The target is a tautomerase cis-CaaD-like domain-containing protein from Marasmiineae.

Target sequence: MPFHCIYHPPNLYTPSDKNAIAKAITKIYTQEPNEDHPFSPGLPPFLVVINFIQVGQDDFYVGGESNQNFVRIIVQHHATHAPTYQRKRDFIEQYEKAIDPYTSGKGIDWELSISNEDPISWNTNGIHPPPHLSDAHFVWKKLNKPVEWDKESGASSEP

Starting minibinder: MSEKFRKRYERAKAYALAHKEEVAQAFREANGPDTPIDPNNIYDFYTLAEFVSDEMYLAEKAAEQ

Here is the predicted structure of the unmutated complex.
Amino acid sequence: MPFHCIYHPPNLYTPSDKNAIAKAITKIYTQEPNEDHPFSPGLPPFLVVINFIQVGQDDFYVGGESNQNFVRIIVQHHATHAPTYQRKRDFIEQYEKAIDPYTSGKGIDWELSISNEDPISWNTNGIHPPPHLSDAHFVWKKLNKPVEWDKESGASSEP
Amino acid sequence: MSEKFRKRYERAKAYALAHKEEVAQAFREANGPDTPIDPNNIYDFYTLAEFVSDEMYLAEKAAEQ
């Protein structure tokens, strides 16, 4: 599950901006792999969770100074879909491009980081999610919701 | 996922299953020798399958040049 915490000062983004940012980020994860996006993860949309967290005017500091023109984005991935160093770099660049109209394009400074978390320590609605691209993953994708799955069959060699 | 991409992924998954230790070693070479990866762990296996699929795609594109 890619979880996004977007920390921003007050009045930086309208509700319309937040909607557009959330859609742009979600598309990075849900886009099907194709010749234009060969490494896209194609996740079920419900796994993409985004919170906009407003930080009070007196509470946002960068470099030891109060700052009202900065966005800090923290992302957690519980199952990696970018298995190499280069794929991880490509994904960061894709993310940056997707949010550019709402960050650099508006002259707003930002910092993005993505952590890779242990997938064993992960449940959604009481269910431990299947591995990315397993048979169960495609069932979750089709239904766009968590359903029970068999851990042994999730490792199937079935073509 | 398109039929072409799905078929490549299925071949990659079959290859990773048949060559678990070889693929795990290739993955460590690409990501660093201390990279934690266990081909018998269900999540790590699917990471390795994806790695093989990406490599197959890149090899196919290089051959088209």
């Amino acid at each position: 599950m890619p979880f996004h915490c977007i920390y921003h000062p007050p009045n930086l983004y309208t509700p319309s901006d937040k909607n557009a940012i959330a859609k742009a980020i979600t598309k990075i994860y849900t886009q099907e792999p194709n010749e234009d996006h060969p490494f896209s993860p194609g996740l079920p949309p419900f796994l993409v969770v985004i919170n906009f967290i407003q930080v009070g005017q007196d509470d946002f500091y960068v470099g030891g100074e109060s700052n009202q023109n900065f966005v800090r984005i923290i992302v957690q991935h519980h199952a990696t879909h970018a298995p190499t160093y280069q794929r991880k770099r490509d994904f960061i660049e894709q993310y940056e491009k997707a949010i550019d109209p709402y960050t650099s394009g508006k002259g707003i400074d930002w910092e993005l980081s993505i952590s890779n978390e242990d997938p064993i320590s992960w449940n959604t609605n009481g269910i431990h999610p299947p591995p990315h691209l397993s048979d169960a993953h495609f069932v979750w994708k089709k239904l766009n919701k968590p359903v029970e799955w068999d851990k042994e069959s999730g490792a199937s060699s079935e073509p | 996922m398109s039929e072409k991409f799905r078929k490549r992924y299925e071949r990659a998954k079959a290859y990773a299953l048949a060559h678990k230790e070889e693929v795990a070693q290739a993955f460590r070479e690409a990501n660093g020798p201390d990279t934690p990866i266990d081909p018998n762990n269900i999540y790590d296996f699917y990471t390795l399958a994806e790695f093989v699929s990406d490599e197959m795609y890149l090899a196919e594109k290089a051959a088209e040049q």

Every structure and binding outcome here is a computer prediction, not a measurement.

The first variant carries E10Q, K13R and Y46H. Binder E10 has no stable contact, K13 forms a salt bridge with target D135, and Y46 lies against target P131, L133 and S134 while hydrogen-bonding to the backbone of G154 and S156. The binder bearing these mutations is predicted to underperform the starting design, which remains the current lead. Q10 grazes the target's tail, and R13 leaves D135 for S156 and S157. H46 finds other backbone hydrogen bonds but loses L133, as does binder Y9. The smaller ring or the broken ion pair may be responsible.

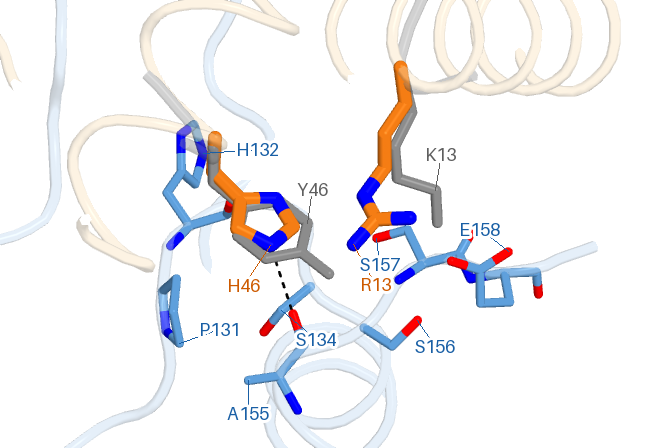
Y46H and K13R near target P131, H132, S134 and S157, with old side chains gray, new ones orange and target residues blue. In every panel, a dashed line is a polar contact in that particular model; the description keeps to bonds found in a majority of the models.

Next come I42A, D54E and K61I. Binder I42 rests on target P131, W149, G154 and A155, D54 touches target F39, and K61 pairs with target E35. Together the mutations probably impair binding, and the current lead stands. E54 gains a salt bridge to target R87, but I61 makes no lasting contact and A42 only brushes P131 and A155. A methyl group seems too small to cover the nonpolar surface of P131 and W149.

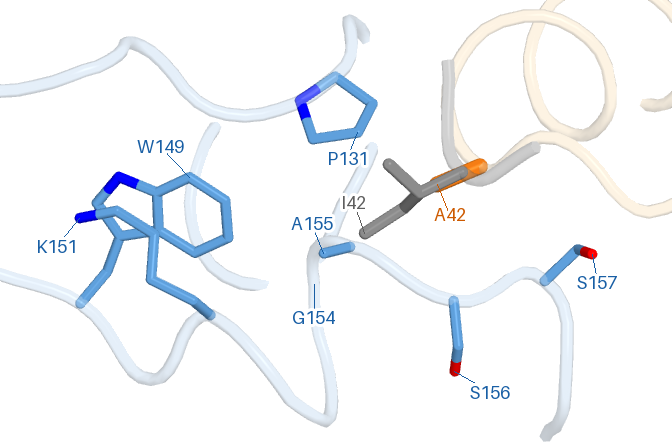
I42A beside target P131, W149, G154 and A155.

E10A, A49V and E50D follow. Of the three binder residues, only E50 engages the target, at H81, P83 and L133. The model's output is greatly impaired binding. A10 and V49 stay clear of the target, while D50 trades its packing for a salt bridge to target R87, and binder N31 loses its hold on target T84 and Y85. One methylene fewer may leave the side chain too short for its site.

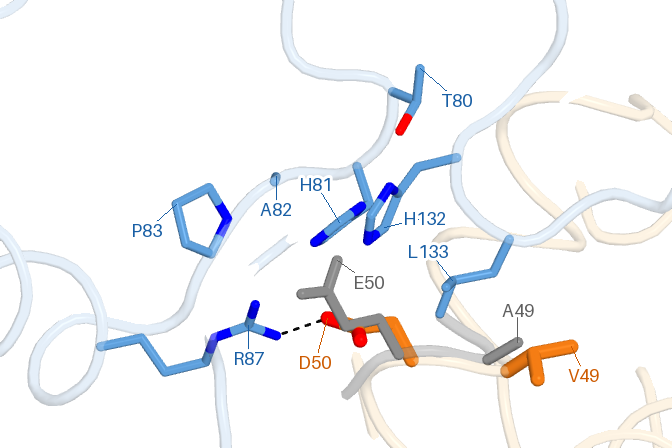
E50D and A49V near target H81, P83, R87 and L133.

Another variant combines F5H, Y43G and E50D. Binder F5 covers target P33, N34, E35 and P38. Y43, in helix 3, sits against target P119, H128 and P131, hydrogen-bonding to H128 and the P129 backbone, and E50 occupies the H81 site. The set counts as a heavy loss for predicted binding. No reliable complex emerges, so new contacts cannot be read. Glycine removes an entire ring and tends to destabilize helices, a plausible cost on top of shortening position 50.

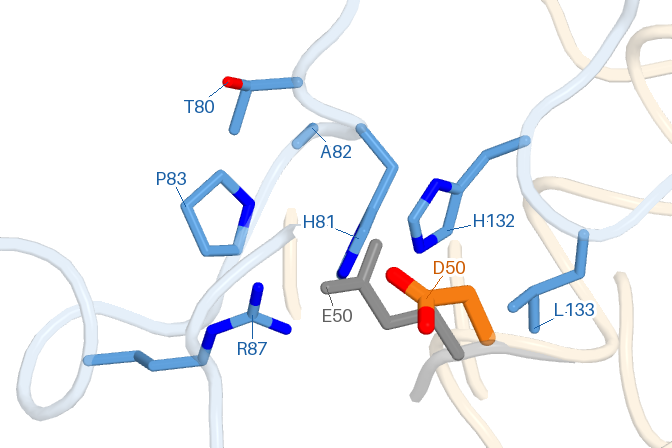
E50D beside target H81, P83 and L133.

M1L, E10K and N31F alter the binder's M1, which touches target E32, P33 and F138, the unengaged E10, and N31, which hydrogen-bonds to the backbone of target P83 and Y85. This binder is predicted to fall far short of the current lead. Its placement is uncertain, but a phenyl ring cannot reproduce an amide's hydrogen bonds, making N31F a reasonable suspect.

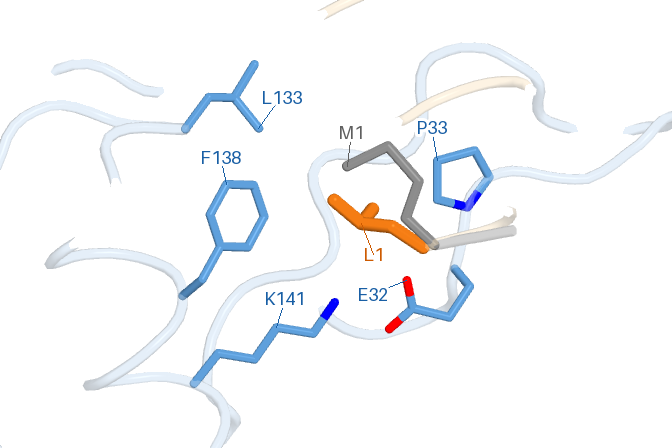
M1L near target E32, P33 and F138.

E50D now appears with E55L and L58F. Binder E50 lies against target H81, P83 and L133, E55 has no regular partner, and L58 leans on target F39. The combination probably weakens binding severely. The model settles on no dependable arrangement. E50D has now fared badly in different company each time, which implicates it without isolating it.

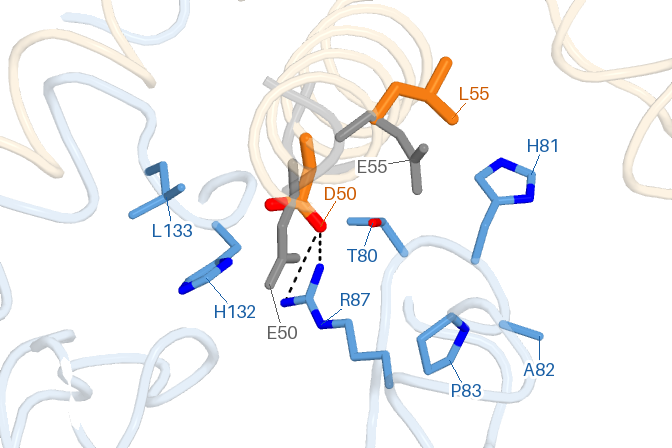
E50D and E55L, with target H81, P83, R87 and L133.

E10W, L17Q and Y46L replace the binder's unengaged E10, an L17 that skims target S157, and the Y46 that spans target P131, L133 and S134. The calculation returns much poorer binding. It offers no trustworthy geometry, though leucine lacks both the broad face and the hydroxyl of tyrosine, which may matter on this partly polar surface.

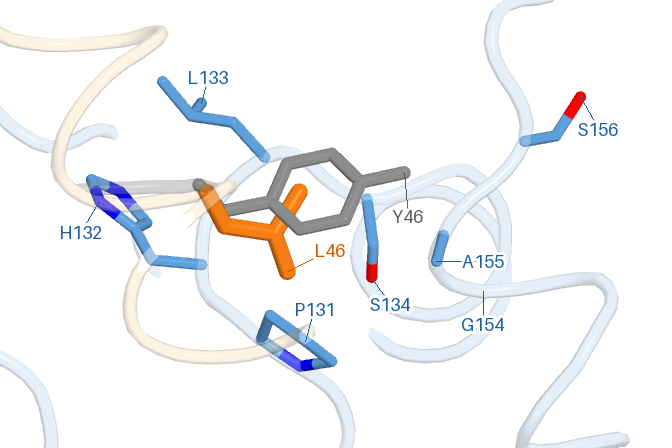
Y46L, laid onto the earlier design's pose, near target P131, L133 and S134.

The next variant has E10Q, F27M and I42L. Binder E10 is free of the target, F27 touches target P83, and I42 covers P131, W149, G154 and A155. This is a gain for predicted binding, and the variant becomes the current lead, carrying all three mutations forward. Q10 remains free, M27 keeps P83, and L42 retains only P131 and W149, while binder Y43 adds target P130. Leucine and methionine suit helices and may settle more comfortably against the prolines, but the contacts do not clearly explain the gain.

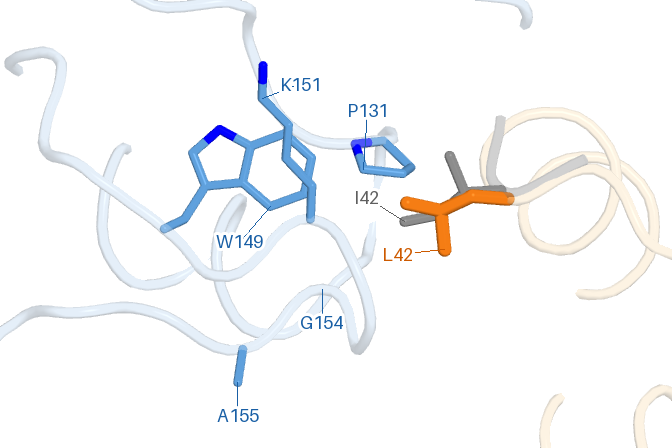
I42L beside target P131 and W149.

On this background come L42M, F51I and Y57K. Binder L42 meets target P131 and W149, F51 lies on target P83 and T84, and Y57 covers target P38 and F39 while hydrogen-bonding to E35. The resulting binder is expected to perform far below the current lead. It cannot be placed with confidence. Two aromatic rings disappear at once, and probably with them much of the packing against the target's prolines.

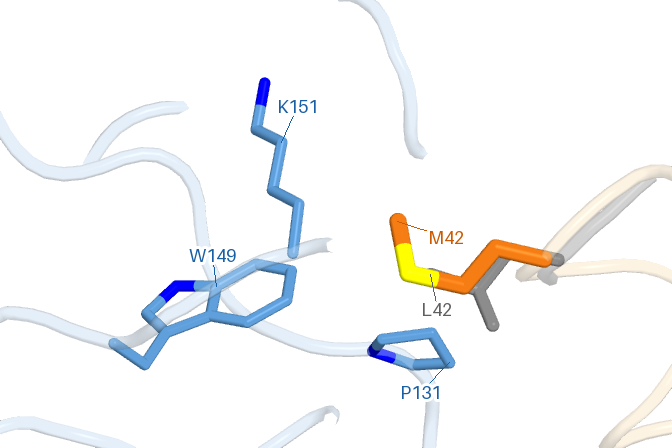
L42M near target P131, W149 and K151.

N41E, E50D and E55V change two binder residues without lasting contacts, along with E50, which now also hydrogen-bonds to the backbone of target A82. They are likely to impair binding greatly. E41 and V55 remain unengaged, and D50 keeps only a glancing touch on target L133. Binder D54 gains a salt bridge to target R87, but K13 loses its own to D135. Again, insufficient reach at position 50 is the simplest reading.

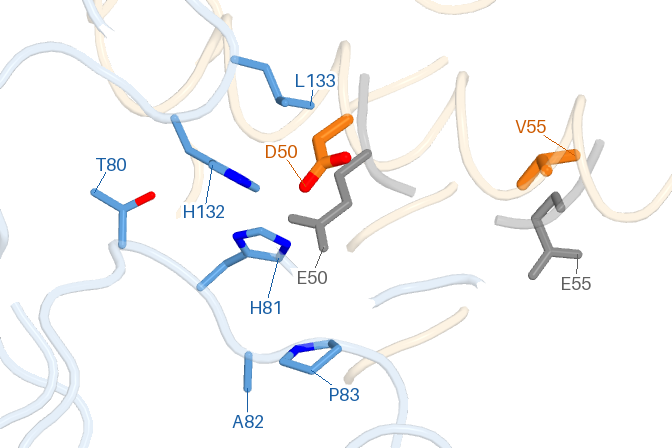
E50D and E55V, with target H81, A82, P83 and L133.

M1Y, L42I and Y57F are tried together. Binder M1 contacts target E32 and F138, L42 contacts P131 and W149, and Y57 contacts E35, P38 and F39. The model reports a steep decline in binding. Y1 makes new contacts, including hydrogen bonds to the backbone of target P41 and G42, yet I42 misses W149, F57 cannot bond to E35, and binder F5 slips off N34 and P38. The bulky first residue may displace its neighbors.

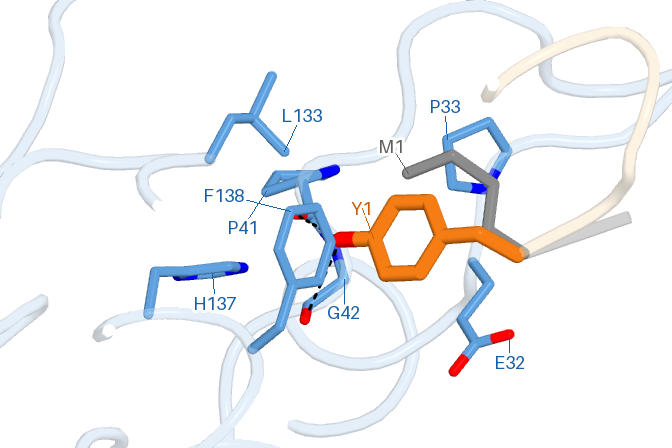
M1Y among target E32, P33, P41, G42 and F138.

N31R, E50W and D54Y replace binder residues that touch, respectively, the target's P83 to Y85 backbone, the site around H81 and L133, and F39. They amount to a major setback for predicted binding. No credible complex forms in the model. All three side chains grow substantially, so crowding is a likely cause.

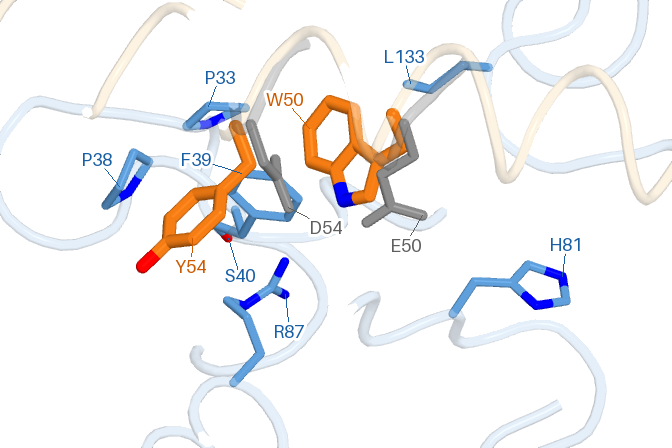
E50W and D54Y near target F39, H81, R87 and L133.

F5L, Y43H and E50K come next. Binder F5 touches target P33, N34 and P38, Y43 engages P119 and the stretch from H128 to P131, and E50 lies against H81, P83 and L133. The binder bearing them is predicted to outperform the current lead and takes its place, with all three retained. L5 keeps only P33. H43 preserves the packing on P119 and P131 and the hydrogen bond to H128. K50 keeps glutamate's packing partners, adds H132 and hydrogen-bonds to the H81 backbone, while binder Y9 gains target F138.

The charge reversal suggests that position 50 needs a long, slender chain more than a negative charge, though the credit cannot be divided among the mutations. Binder K4, Y57 and K61 all lose their bonds to target E35, so these appear dispensable.

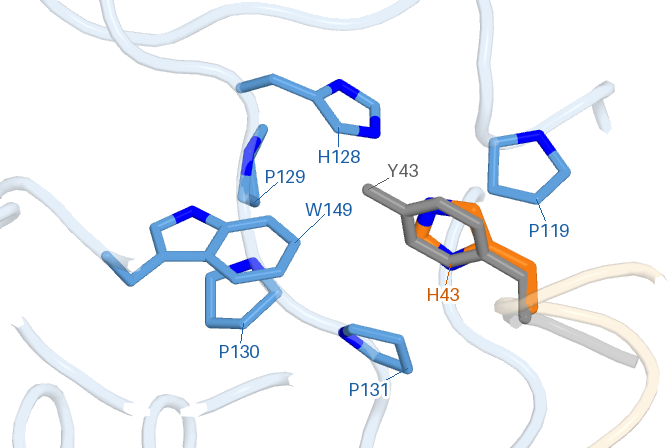
Y43H beside target P119, H128, P129 and P131.

A further variant carries L5Y, N31Q and F51Y. Binder L5 rests on target P33, N31 bonds to the backbone of P83 and Y85, and F51 covers P83 and T84. These mutations probably reduce binding sharply. Y5 adds target N34 and P38, and Y51 keeps the same partners, but Q31 loses the Y85 bond and binder K13 loses one to the L133 backbone. Glutamine may be too long to bridge both backbone sites, and the hydroxyl at 51 finds no evident partner.

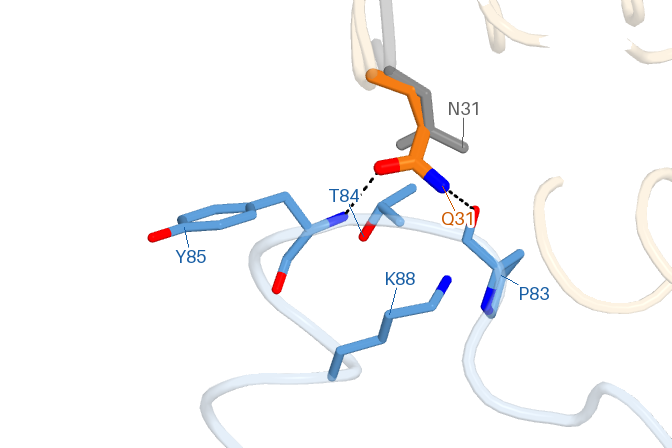
N31Q beside target P83, T84 and Y85.

L42M, K50Y and F51S act on helix 3, where binder L42 touches target P131 and W149, K50 reaches H81 and H132, and F51 shares P83 with K50. The computed result is far weaker binding. With no reliable structure, one can only infer that serine leaves P83 poorly covered and that a rigid ring cannot follow lysine's path.

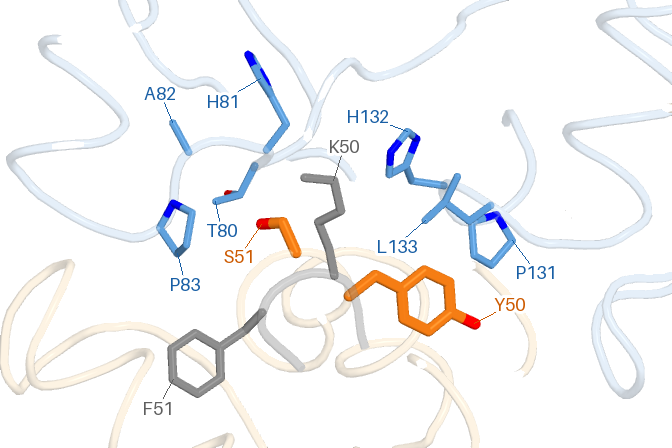
K50Y and F51S near target H81, P83, H132 and L133.

L5F, A30E and A49K alter binder L5, which sits on target P33, and two alanines that lie just within reach of target T84 and L133, respectively. The trio is a large loss for predicted binding. The model finds no convincing fit. Since phenylalanine served at position 5 in earlier leads, suspicion falls more on the large, charged replacements for alanine, which may lack room.

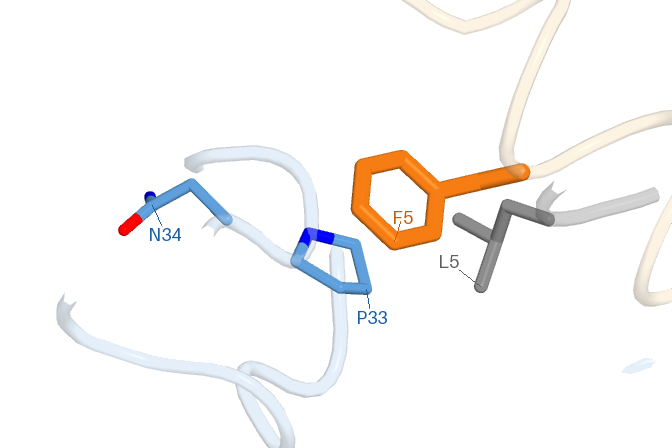
L5F beside target P33 and N34.

A30Y, Y46R and K50Y replace binder A30, at the edge of target T84, Y46, on P131, L133 and S134, and K50, at the H81 backbone. This binder is predicted to trail the current lead by a wide margin. Its position on the target is unresolved. Rings at 30 and 50 may be too bulky, and arginine probably substitutes poorly for tyrosine's packing.

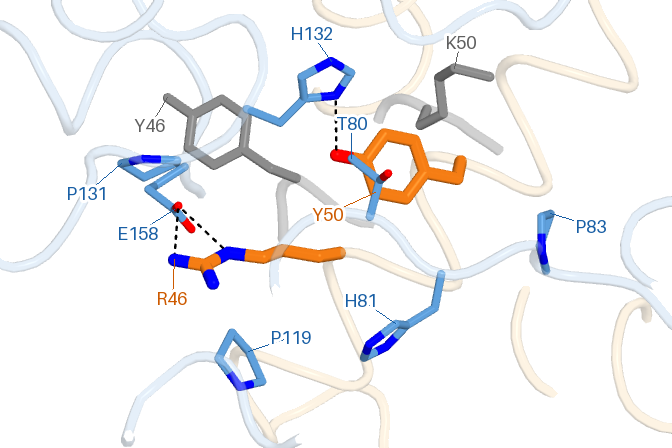
K50Y and Y46R near target H81, P83, P131 and H132.

The best design overall carries F5L, E10Q, F27M, I42L, Y43H and E50K. It has a confidently modelled interface and is predicted to bind far better than the start.

Final sequence: MSEKLRKRYQRAKAYALAHKEEVAQAMREANGPDTPIDPNNLHDFYTLAKFVSDEMYLAEKAAEQ

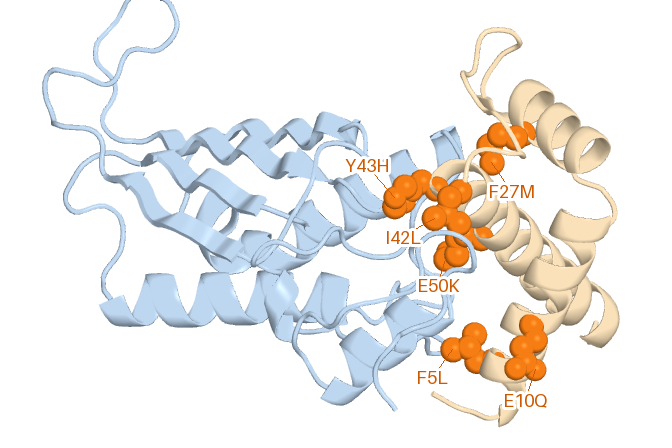
The final complex, with the target pale blue, the binder pale orange and the mutated side chains as orange spheres.

The predictions favor a binder that lays helix 3 across the target's proline-rich loops with side chains of well-matched size. Leucine at binder position 42 covers target P131 and W149, and a hydrogen-bonding ring at 43, histidine in the best design, meets H128. Tyrosine at 46 spans P131, L133 and S134. Position 50 suits a long, flexible chain, such as lysine reaching the H81 backbone. Around target P83, the preferred set is M27, F51 and the short amide of N31. At the margins, binder L5 and Y9 cover target P33 and F138, K13 pairs with D135, and D54, Y57 and L58 surround F39.

Because mutations always came in groups, each preference is an inference. The predictions disfavor aspartate or aromatic rings at 50, replacement of N31, Y46 or F51, very small residues at 42 and 43, and large ones at 30 and 49. Extra contacts alone are a poor guide: new salt bridges to target R87 accompany only weaker predicted binding, while the best design does without those to E35.